# Nanobody mutants against flagellar protein FlgN

The target is flagellar protein FlgN from Pseudomonadota: MTQAVQLVTSVIESCEKFTTLLLEENEALKDRRIPEVEEKLKEKRHLAAKVEKLLSTLKISFAQVKADQTATEKLPELTTVVNNYQKAARKNTVLLQAAHTATNDFINLVRSAVESKKPKVQTYGETGSMRQTENTTKLIDKDI

The starting nanobody, numbered sequentially rather than by an antibody scheme: EVQLVESGGGLVQAGGSLRLSCVASGITEEPILEAWYRQPPGNERDWVATIFLGTPSYADSVKGRFTVSRDNAKNTLYLQMNSLEPEDTATYYCWDAQYNIWGQGTLVTVSS

Structure prediction before any mutation:
Amino acid sequence: MTQAVQLVTSVIESCEKFTTLLLEENEALKDRRIPEVEEKLKEKRHLAAKVEKLLSTLKISFAQVKADQTATEKLPELTTVVNNYQKAARKNTVLLQAAHTATNDFINLVRSAVESKKPKVQTYGETGSMRQTENTTKLIDKDI
Amino acid sequence: EVQLVESGGGLVQAGGSLRLSCVASGITEEPILEAWYRQPPGNERDWVATIFLGTPSYADSVKGRFTVSRDNAKNTLYLQMNSLEPEDTATYYCWDAQYNIWGQGTLVTVSS
Repeated sequence: MTQAVQLVTSVIESCEKFTTLLLEENEALKDRRIPEVEEKLKEKRHLAAKVEKLLSTLKISFAQVKADQTATEKLPELTTVVNNYQKAARKNTVLLQAAHTATNDFINLVRSAVESKKPKVQTYGETGSMRQTENTTKLIDKDI
Repeated sequence: EVQLVESGGGLVQAGGSLRLSCVASGITEEPILEAWYRQPPGNERDWVATIFLGTPSYADSVKGRFTVSRDNAKNTLYLQMNSLEPEDTATYYCWDAQYNIWGQGTLVTVSS
């Protein structure tokens, strides 16, 4: 298995795992089952970082993918998976914004948050532009 | 129904430039992966350039001479071709991976 095939496969698998987590969280948010959302926060941050890194790597390595016939044959599946991931992530952002108010939940989330930006899934072309910050306060202000 | 229509092909002298356009209609989602391909006379379809999540990639034969870009507001994919050579003569196709559809193609002929 070539590095190109491994990379495309890893993007597909990680996006599918993250999509599943996002869909479950979206249902929990609709039902106001907030403890379930908080319980999975560390896993969510891990998957978001992994997906972001893999997509960034794929963007800069895409010529290698086109040079490998097996990797190229996976591209329709890849696009479907990325699209599903982006749809789930956009809905998750909307539901989180609706759940995050100037309330105790927001304050508690801010104090416990890791210094990673929340995953921002932008439409085509904007993935992976978020900066890492060491200042949790900046992230909190963006979430209000 | 989704359709892709290429335009901008024609006859040009070696060293010249052309810009191809691919207008998509019926697409309601933002594109994930789009590409330009070309088919030289009597040969197989070859990959030229891709935009994946906004990041362009190019075949070695066109790097530095061709630029792919997209205008999301117009739902149009472009291929700017500079320093054209006779071996660039081909029918150029745009492709959208999400719908697995091709345009009808536009002929580019580069004379020596």

Every structure and every effect on binding described here is computed, not measured.

## 1. T55S/S57H/Y99N

T55S/S57H/Y99N is predicted to weaken binding relative to the starting design, which remains the incumbent. In the binder's CDR2, T55 rests against target K59, while the smaller serine only grazes it. H57 reaches target F62 better than S57 does, and CDR3 position 99 makes no steady contact either way. Elsewhere, binder Q98 gains a backbone hydrogen bond to target T79, and binder L53 leaves target V82. Looser CDR2 packing may outweigh the gains.

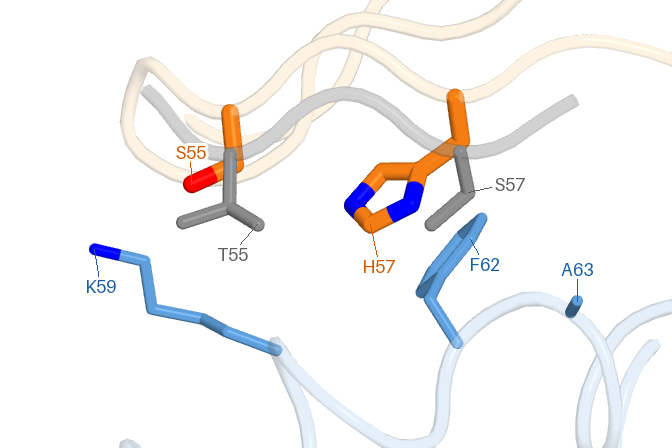
S57H and T55S near K59, F62 and A63, with old side chains gray, new ones orange and target residues blue. In every panel, a dashed line is a polar contact in that particular model; the description keeps to bonds found in a majority of the models.

## 2. I32V/I51Y/G54V

The I32V/I51Y/G54V mutant is inferior by the score. In CDR1, valine keeps isoleucine's contacts with target T79, V82 and N83. Binder positions 51 and 54, in CDR2, have no lasting contact before or after. The contacts leave this loss unexplained.

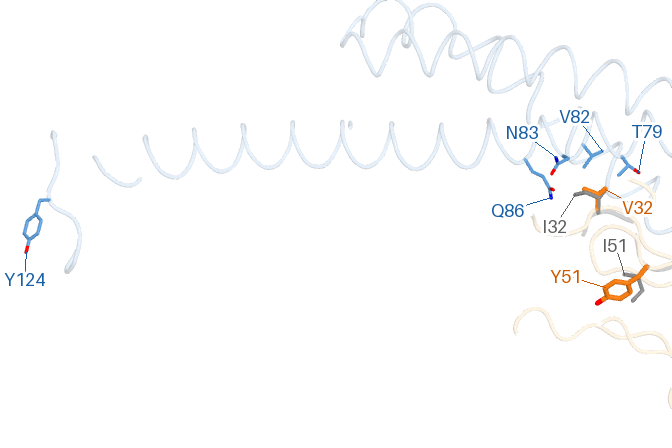
I32V and I51Y, shown with target T79, V82, N83 and Q86.

## 3. E29D/T55D/S57Y

E29D/T55D/S57Y gives a predicted gain and becomes the incumbent. In CDR1, the shorter D29 keeps the salt bridge to target K87 but gives up packing against it and a hydrogen bond to target N83. In CDR2, D55 adds a salt bridge to target K59, and Y57 hydrogen-bonds to that lysine's backbone while lying against target F62. The changes at binder Q98 and L53 seen in mutant 1 recur. The firmer hold around K59 plausibly drives the gain, though no replacement is tested alone here.

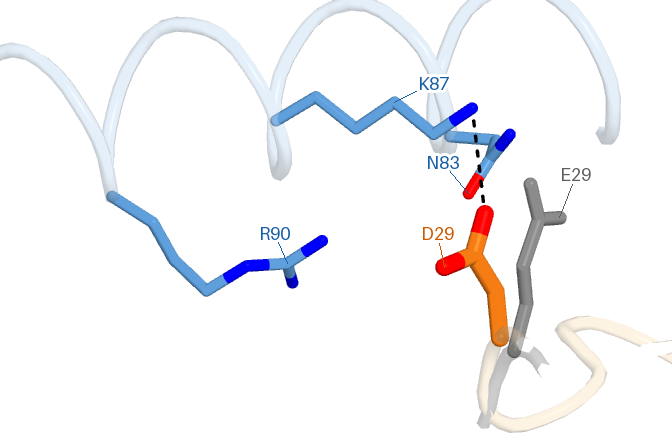
E29D beside target N83, K87 and R90.

## 4. Y57A

With Y57A, the binder is far less likely to bind, by the model, and can no longer be placed reliably on the target. Alanine can supply neither tyrosine's hydrogen bond to the target K59 backbone nor its broad surface against target F62. This single replacement shows that the incumbent depends on its side chain at 57.

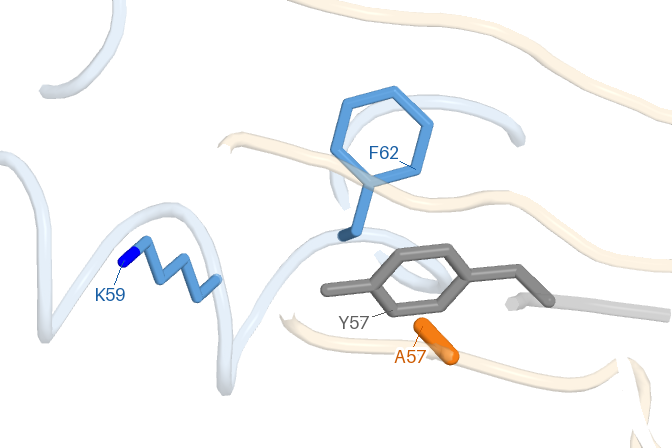
Y57A next to target K59 and F62.

## 5. F52L/D55N/Y57H

F52L/D55N/Y57H is strongly disfavored by the calculation. No dependable pose emerges, so only the old contacts can be read. Binder F52 sits among target L58, K59, F62 and L78, D55 pairs with the charge of K59, and Y57 bonds to its backbone. All of these CDR2 contacts are altered together, so the loss cannot be assigned to any one.

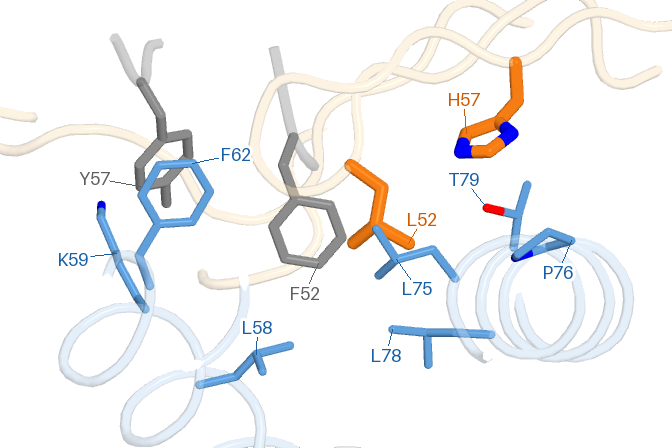
F52L and Y57H, with target residues including L58, K59, F62 and L78.

## 6. D29E/E34M/Y57S

The result for D29E/E34M/Y57S is a predicted loss. Either acid at binder 29 forms a salt bridge with target K87, and CDR1 position 34 stays out of steady contact. S57 lacks the hydrogen bond to target K59 and only brushes target F62, while binder Q98 drops its contact with target N83. Shortening residue 57 is the likeliest cause, in line with Y57A.

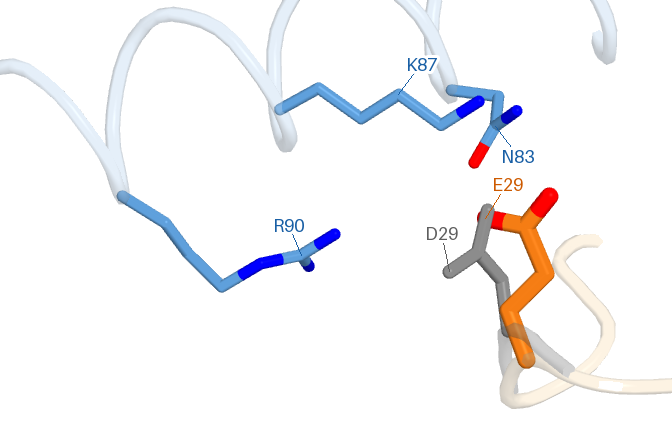
D29E alongside target N83, K87 and R90.

## 7. F52L/P56L/Y57H

F52L/P56L/Y57H is predicted to weaken binding sharply, and its position on the target is uncertain. Binder P56 has no steady contact, though proline may help set the shape of CDR2. The other replacements change both rings that lie against target F62. That pair also appears in mutant 5, but neither mutant separates its members.

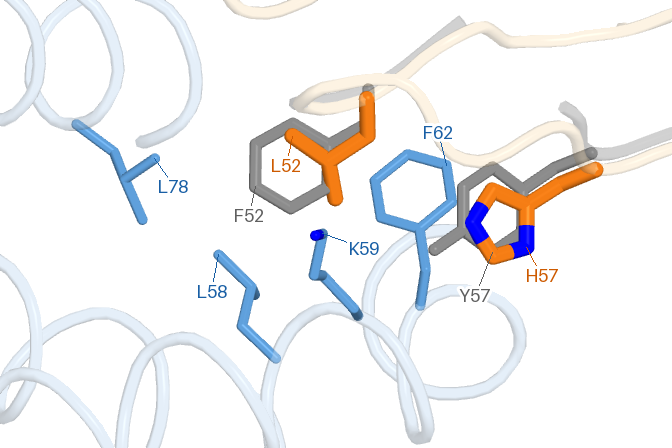
F52L and Y57H among target L58, K59, F62 and L78.

## 8. F52Y/Y57P/A97N

By the score, F52Y/Y57P/A97N is far inferior, and the model finds no convincing pose. Y52 brings a hydroxyl to a largely nonpolar patch around target L58, F62 and L78. Proline at 57 cannot offer tyrosine's hydrogen bond and constrains the backbone. In CDR3, asparagine replaces an alanine that only skims target P76 and T79. Any of these could contribute.

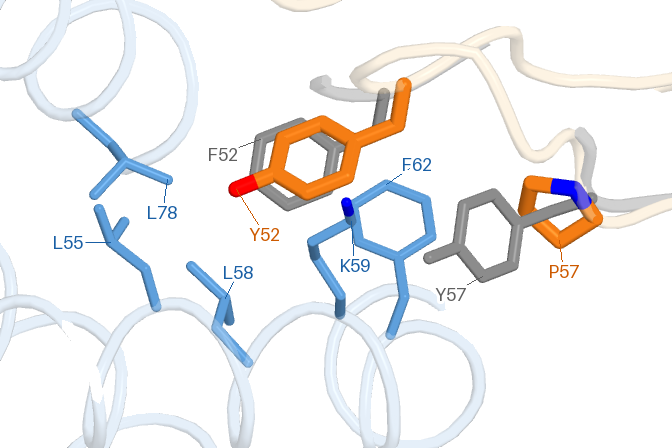
F52Y and Y57P laid onto the incumbent's pose, with target L55, L58, K59, F62 and L78.

## 9. D29E/T50A/F52L

D29E/T50A/F52L is favored by the calculation and takes over as the incumbent, retaining D55 and Y57. The longer E29 forms salt bridges with both target K87 and R90, plus a hydrogen bond to target N83. In CDR2, A50 still touches target F62, and L52 keeps target L58, K59 and F62 while losing L78.

The wider charge pairing may help, although the same D29E does not reach R90 in mutant 6, and the credit cannot be divided. Leucine is evidently acceptable at 52 in this setting, which shifts suspicion in mutants 5 and 7 toward the accompanying replacements.

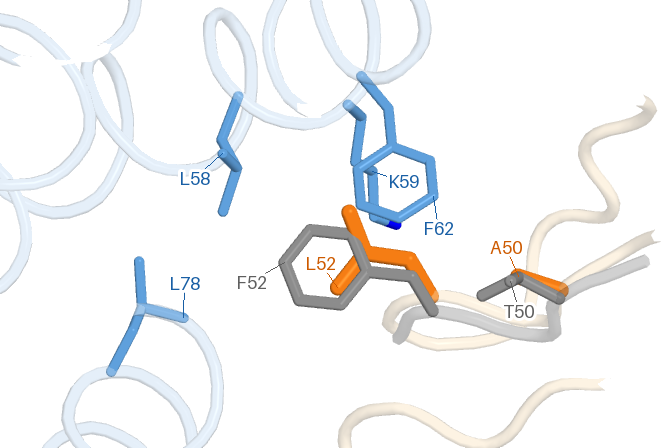
F52L and T50A near target L58, K59, F62 and L78.

## 10. Y57Q

Y57Q is predicted to strengthen binding, and this mutant is the new incumbent. Glutamine preserves the hydrogen bond to the target K59 backbone and the contact with target F62, while giving up tyrosine's packing against K59. Binder framework residue W47 now meets F62, and binder L53 meets target L55. Position 57 therefore needs no ring. A slimmer hydrogen-bond donor with enough reach may let its neighbors settle closer.

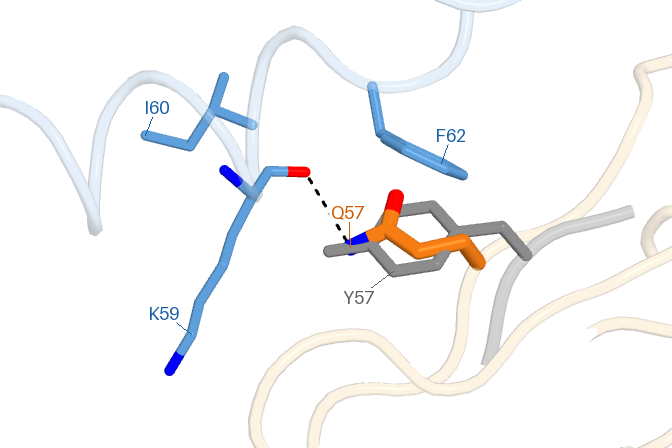
Y57Q with target K59, I60 and F62.

## 11. I32N/L52V/D55W

I32N/L52V/D55W brings a large predicted loss, with no trustworthy pose. Asparagine puts a polar group where binder I32 covers target T79, V82 and N83. Valine shortens the reach of binder 52 toward target L58 and F62, and tryptophan substitutes uncharged bulk for the acid beside target K59. Each is a plausible liability.

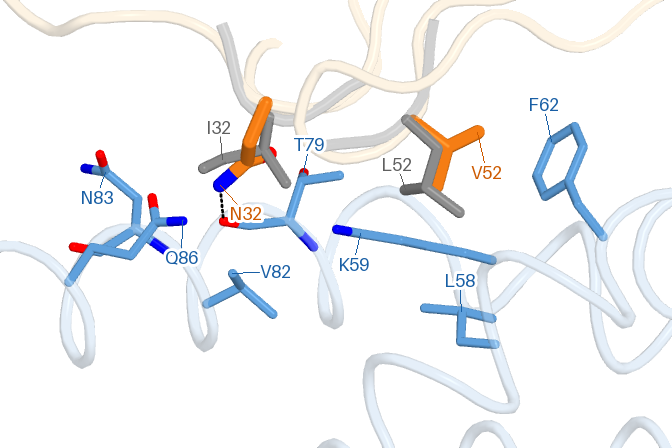
I32N and L52V, with target residues including L58, F62, T79, V82 and N83.

## 12. I32L/L33Y/Q98T

The I32L/L33Y/Q98T mutant is less likely to bind, by the model, and its pose shifts. L32 leaves target T79, V82 and N83 for F62 and L78. Its CDR1 neighbor Y33 keeps target F62 and hydrogen-bonds to target K66, but loses leucine's contacts with L75 and T79. In CDR3, T98 trades target N83 for P76 and T79, hydrogen-bonding to the latter.

Binder E29 gives up its salt bridge with target K87 and moves to T79 and T80, gaining a hydrogen bond to T80. In the framework, Y37 loses its hydrogen bond to target K66, and W47 parts from target F62. The new bonds apparently do not repay the loss of the original fit.

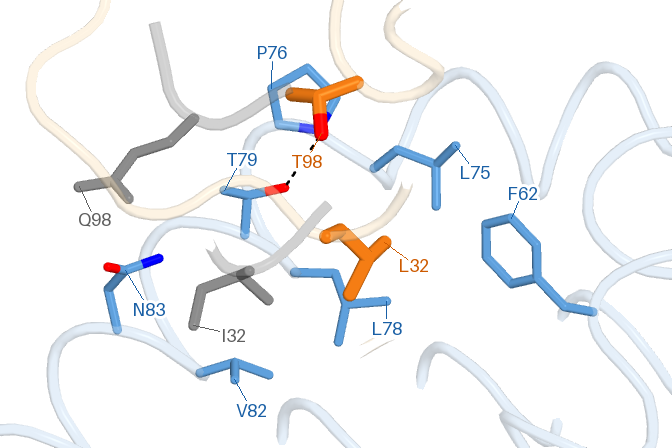
I32L and Q98T, with target residues including F62, P76, L78, T79 and N83.

## 13. I32T/L52I/L53Y

The calculation heavily disfavors I32T/L52I/L53Y and leaves its placement unresolved. Threonine offers less nonpolar surface to target V82, and isoleucine at 52 branches closer to the backbone than leucine does. Tyrosine enlarges binder L53, which lies against target L55 and K59 and hydrogen-bonds to K59 through its backbone. A poorer fit of shapes is possible, but the cause is not isolated.

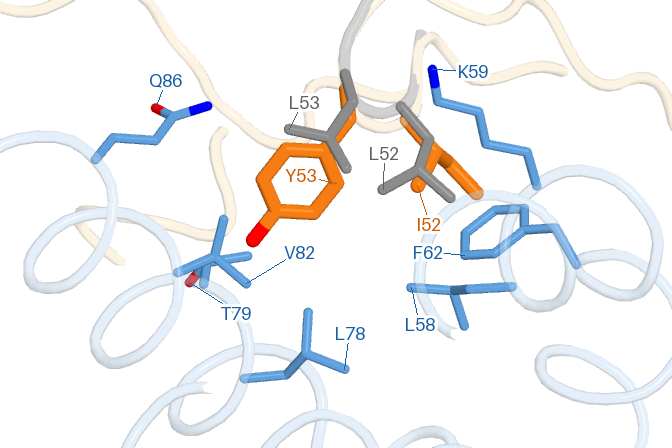
L53Y and L52I overlaid on the incumbent's pose, with target residues including L58, K59, F62 and V82.

## 14. L52G/L53M/D55E

For L52G/L53M/D55E, predicted binding is much weaker and no pose is well supported. Glycine removes the side chain that meets target L58, K59 and F62, and may loosen CDR2. Methionine stays nonpolar and glutamate stays negative, but both are longer than the residues they replace beside target K59. The gap at 52 is the most obvious suspect.

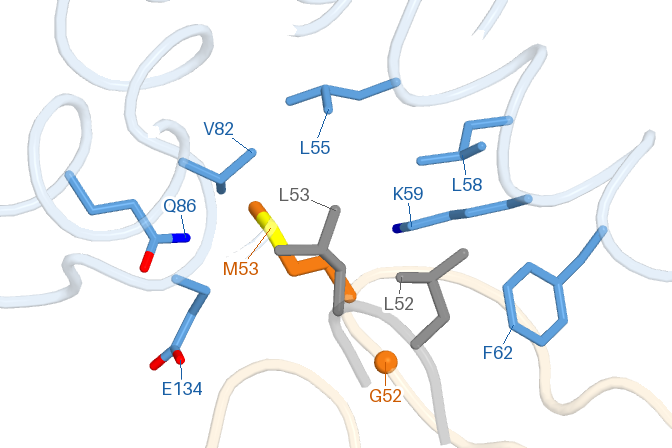
L53M and L52G placed on the incumbent's pose, with target residues including L55, L58, K59 and F62.

## 15. D55N

D55N scores as far inferior to the incumbent. Asparagine still lies against target K59, but the backbone hydrogen bond from binder L53 to K59 disappears. The two side chains are nearly the same size, which points to the lost negative charge. Although the incumbent shows no salt bridge here, aspartate may attract the lysine and hold it where the binder's backbone can engage it.

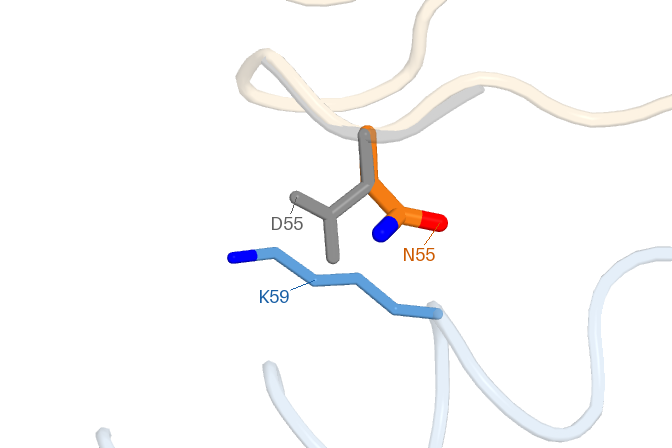
D55N beside target K59.

## 16. L33G/L52M/A97S

L33G/L52M/A97S makes binding much less likely, by the model, with no reliable arrangement of the complex. Glycine strips away the binder leucine that spans target F62, L75 and T79. Methionine is a more flexible occupant of position 52, and serine adds polarity where binder A97 touches target T79. Lost nonpolar packing at 33 is a reasonable but untested explanation.

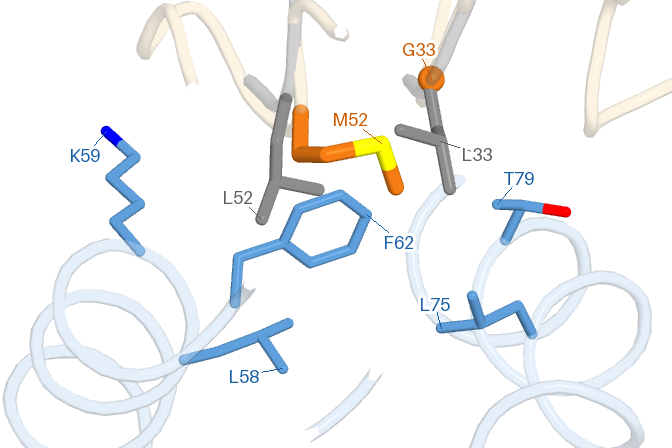
L52M and L33G superimposed on the incumbent's pose, with target L58, K59, F62, L75 and T79.

## 17. I32T/L33H/D55L

With I32T/L33H/D55L comes a steep predicted loss, and the binding geometry is undetermined. The adjacent CDR1 residues that cover target F62, L75, T79 and V82 both become more polar. Leucine also removes the charge beside target K59, which could be costly enough alone, judging by D55N.

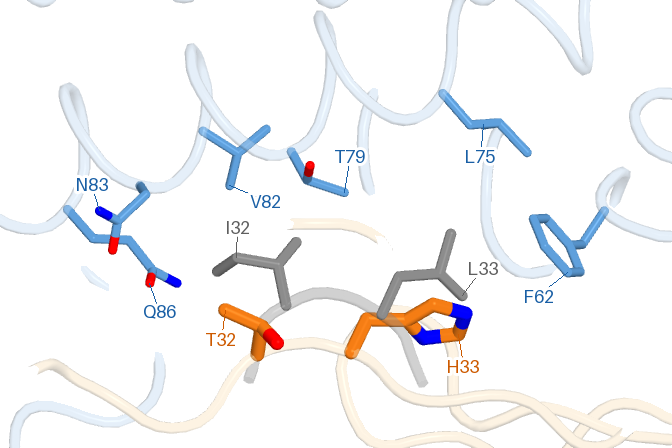
L33H and I32T set onto the incumbent's pose, with target residues including F62, L75, T79 and V82.

## 18. L33I/L53M/Q57L

L33I/L53M/Q57L is disfavored by the calculation. I33 keeps target F62 and T79 but misses L75. M53 keeps target L55 and picks up V82, but loses its packing and backbone hydrogen bond with K59. L57 touches target K59 and F62, yet its side chain cannot hydrogen-bond. Binder W47 gains target A63, while binder A97 and Q98 lose target T79 and N83. Nonpolar contact seems a poor substitute for the hydrogen bonds around K59.

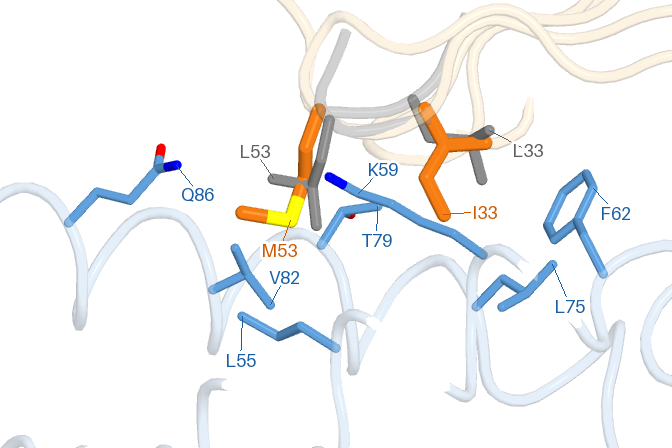
L53M and L33I, with target residues including L55, K59, F62, L75 and V82.

## What the predictions favor against FlgN

The best design overall is mutant 10: EVQLVESGGGLVQAGGSLRLSCVASGITEEPILEAWYRQPPGNERDWVAAILLGDPQYADSVKGRFTVSRDNAKNTLYLQMNSLEPEDTATYYCWDAQYNIWGQGTLVTVSS

It differs from the start by T50A/F52L/T55D/S57Q, with position 29 back at glutamate. Its predicted binding is far stronger than that of the start, and its interface is modelled with confidence.

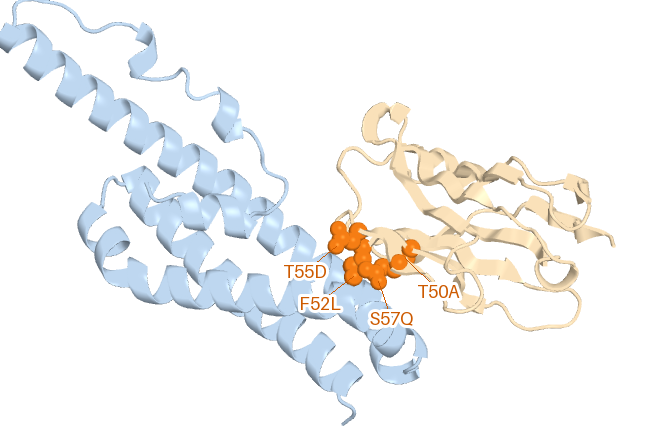
The whole final complex, with the target pale blue, the binder pale orange and side chains that differ from the start as orange spheres.

The predictions favor a close hold on the target's helical surface around K59 and F62. Single replacements give the clearest evidence. Binder 55 prefers aspartate to its neutral counterpart beside K59. Binder 57 prefers a side chain that touches F62 and hydrogen-bonds to the K59 backbone, with glutamine ahead of tyrosine and alanine far behind.

The remaining preferences are inferred from contacts and combined replacements. Binder L52 and L53 provide nonpolar surface for target L55, L58, K59 and F62, and binder I32 and L33 cover target F62, L75, T79, V82 and N83. An acid at binder 29 complements target K87, with glutamate also able to reach R90. Framework Y37 and W47 engage target K66, while CDR3 A97 and Q98 rest against target T79 and N83.

The calculations argue against neutralizing binder 55, cutting 57 down to a small side chain, or giving up the hydrogen bonds to target K59. Less conclusively, they discourage glycine at binder 33 or 52, polar residues at 32 or 33, and combinations that move CDR1 away from its original footing.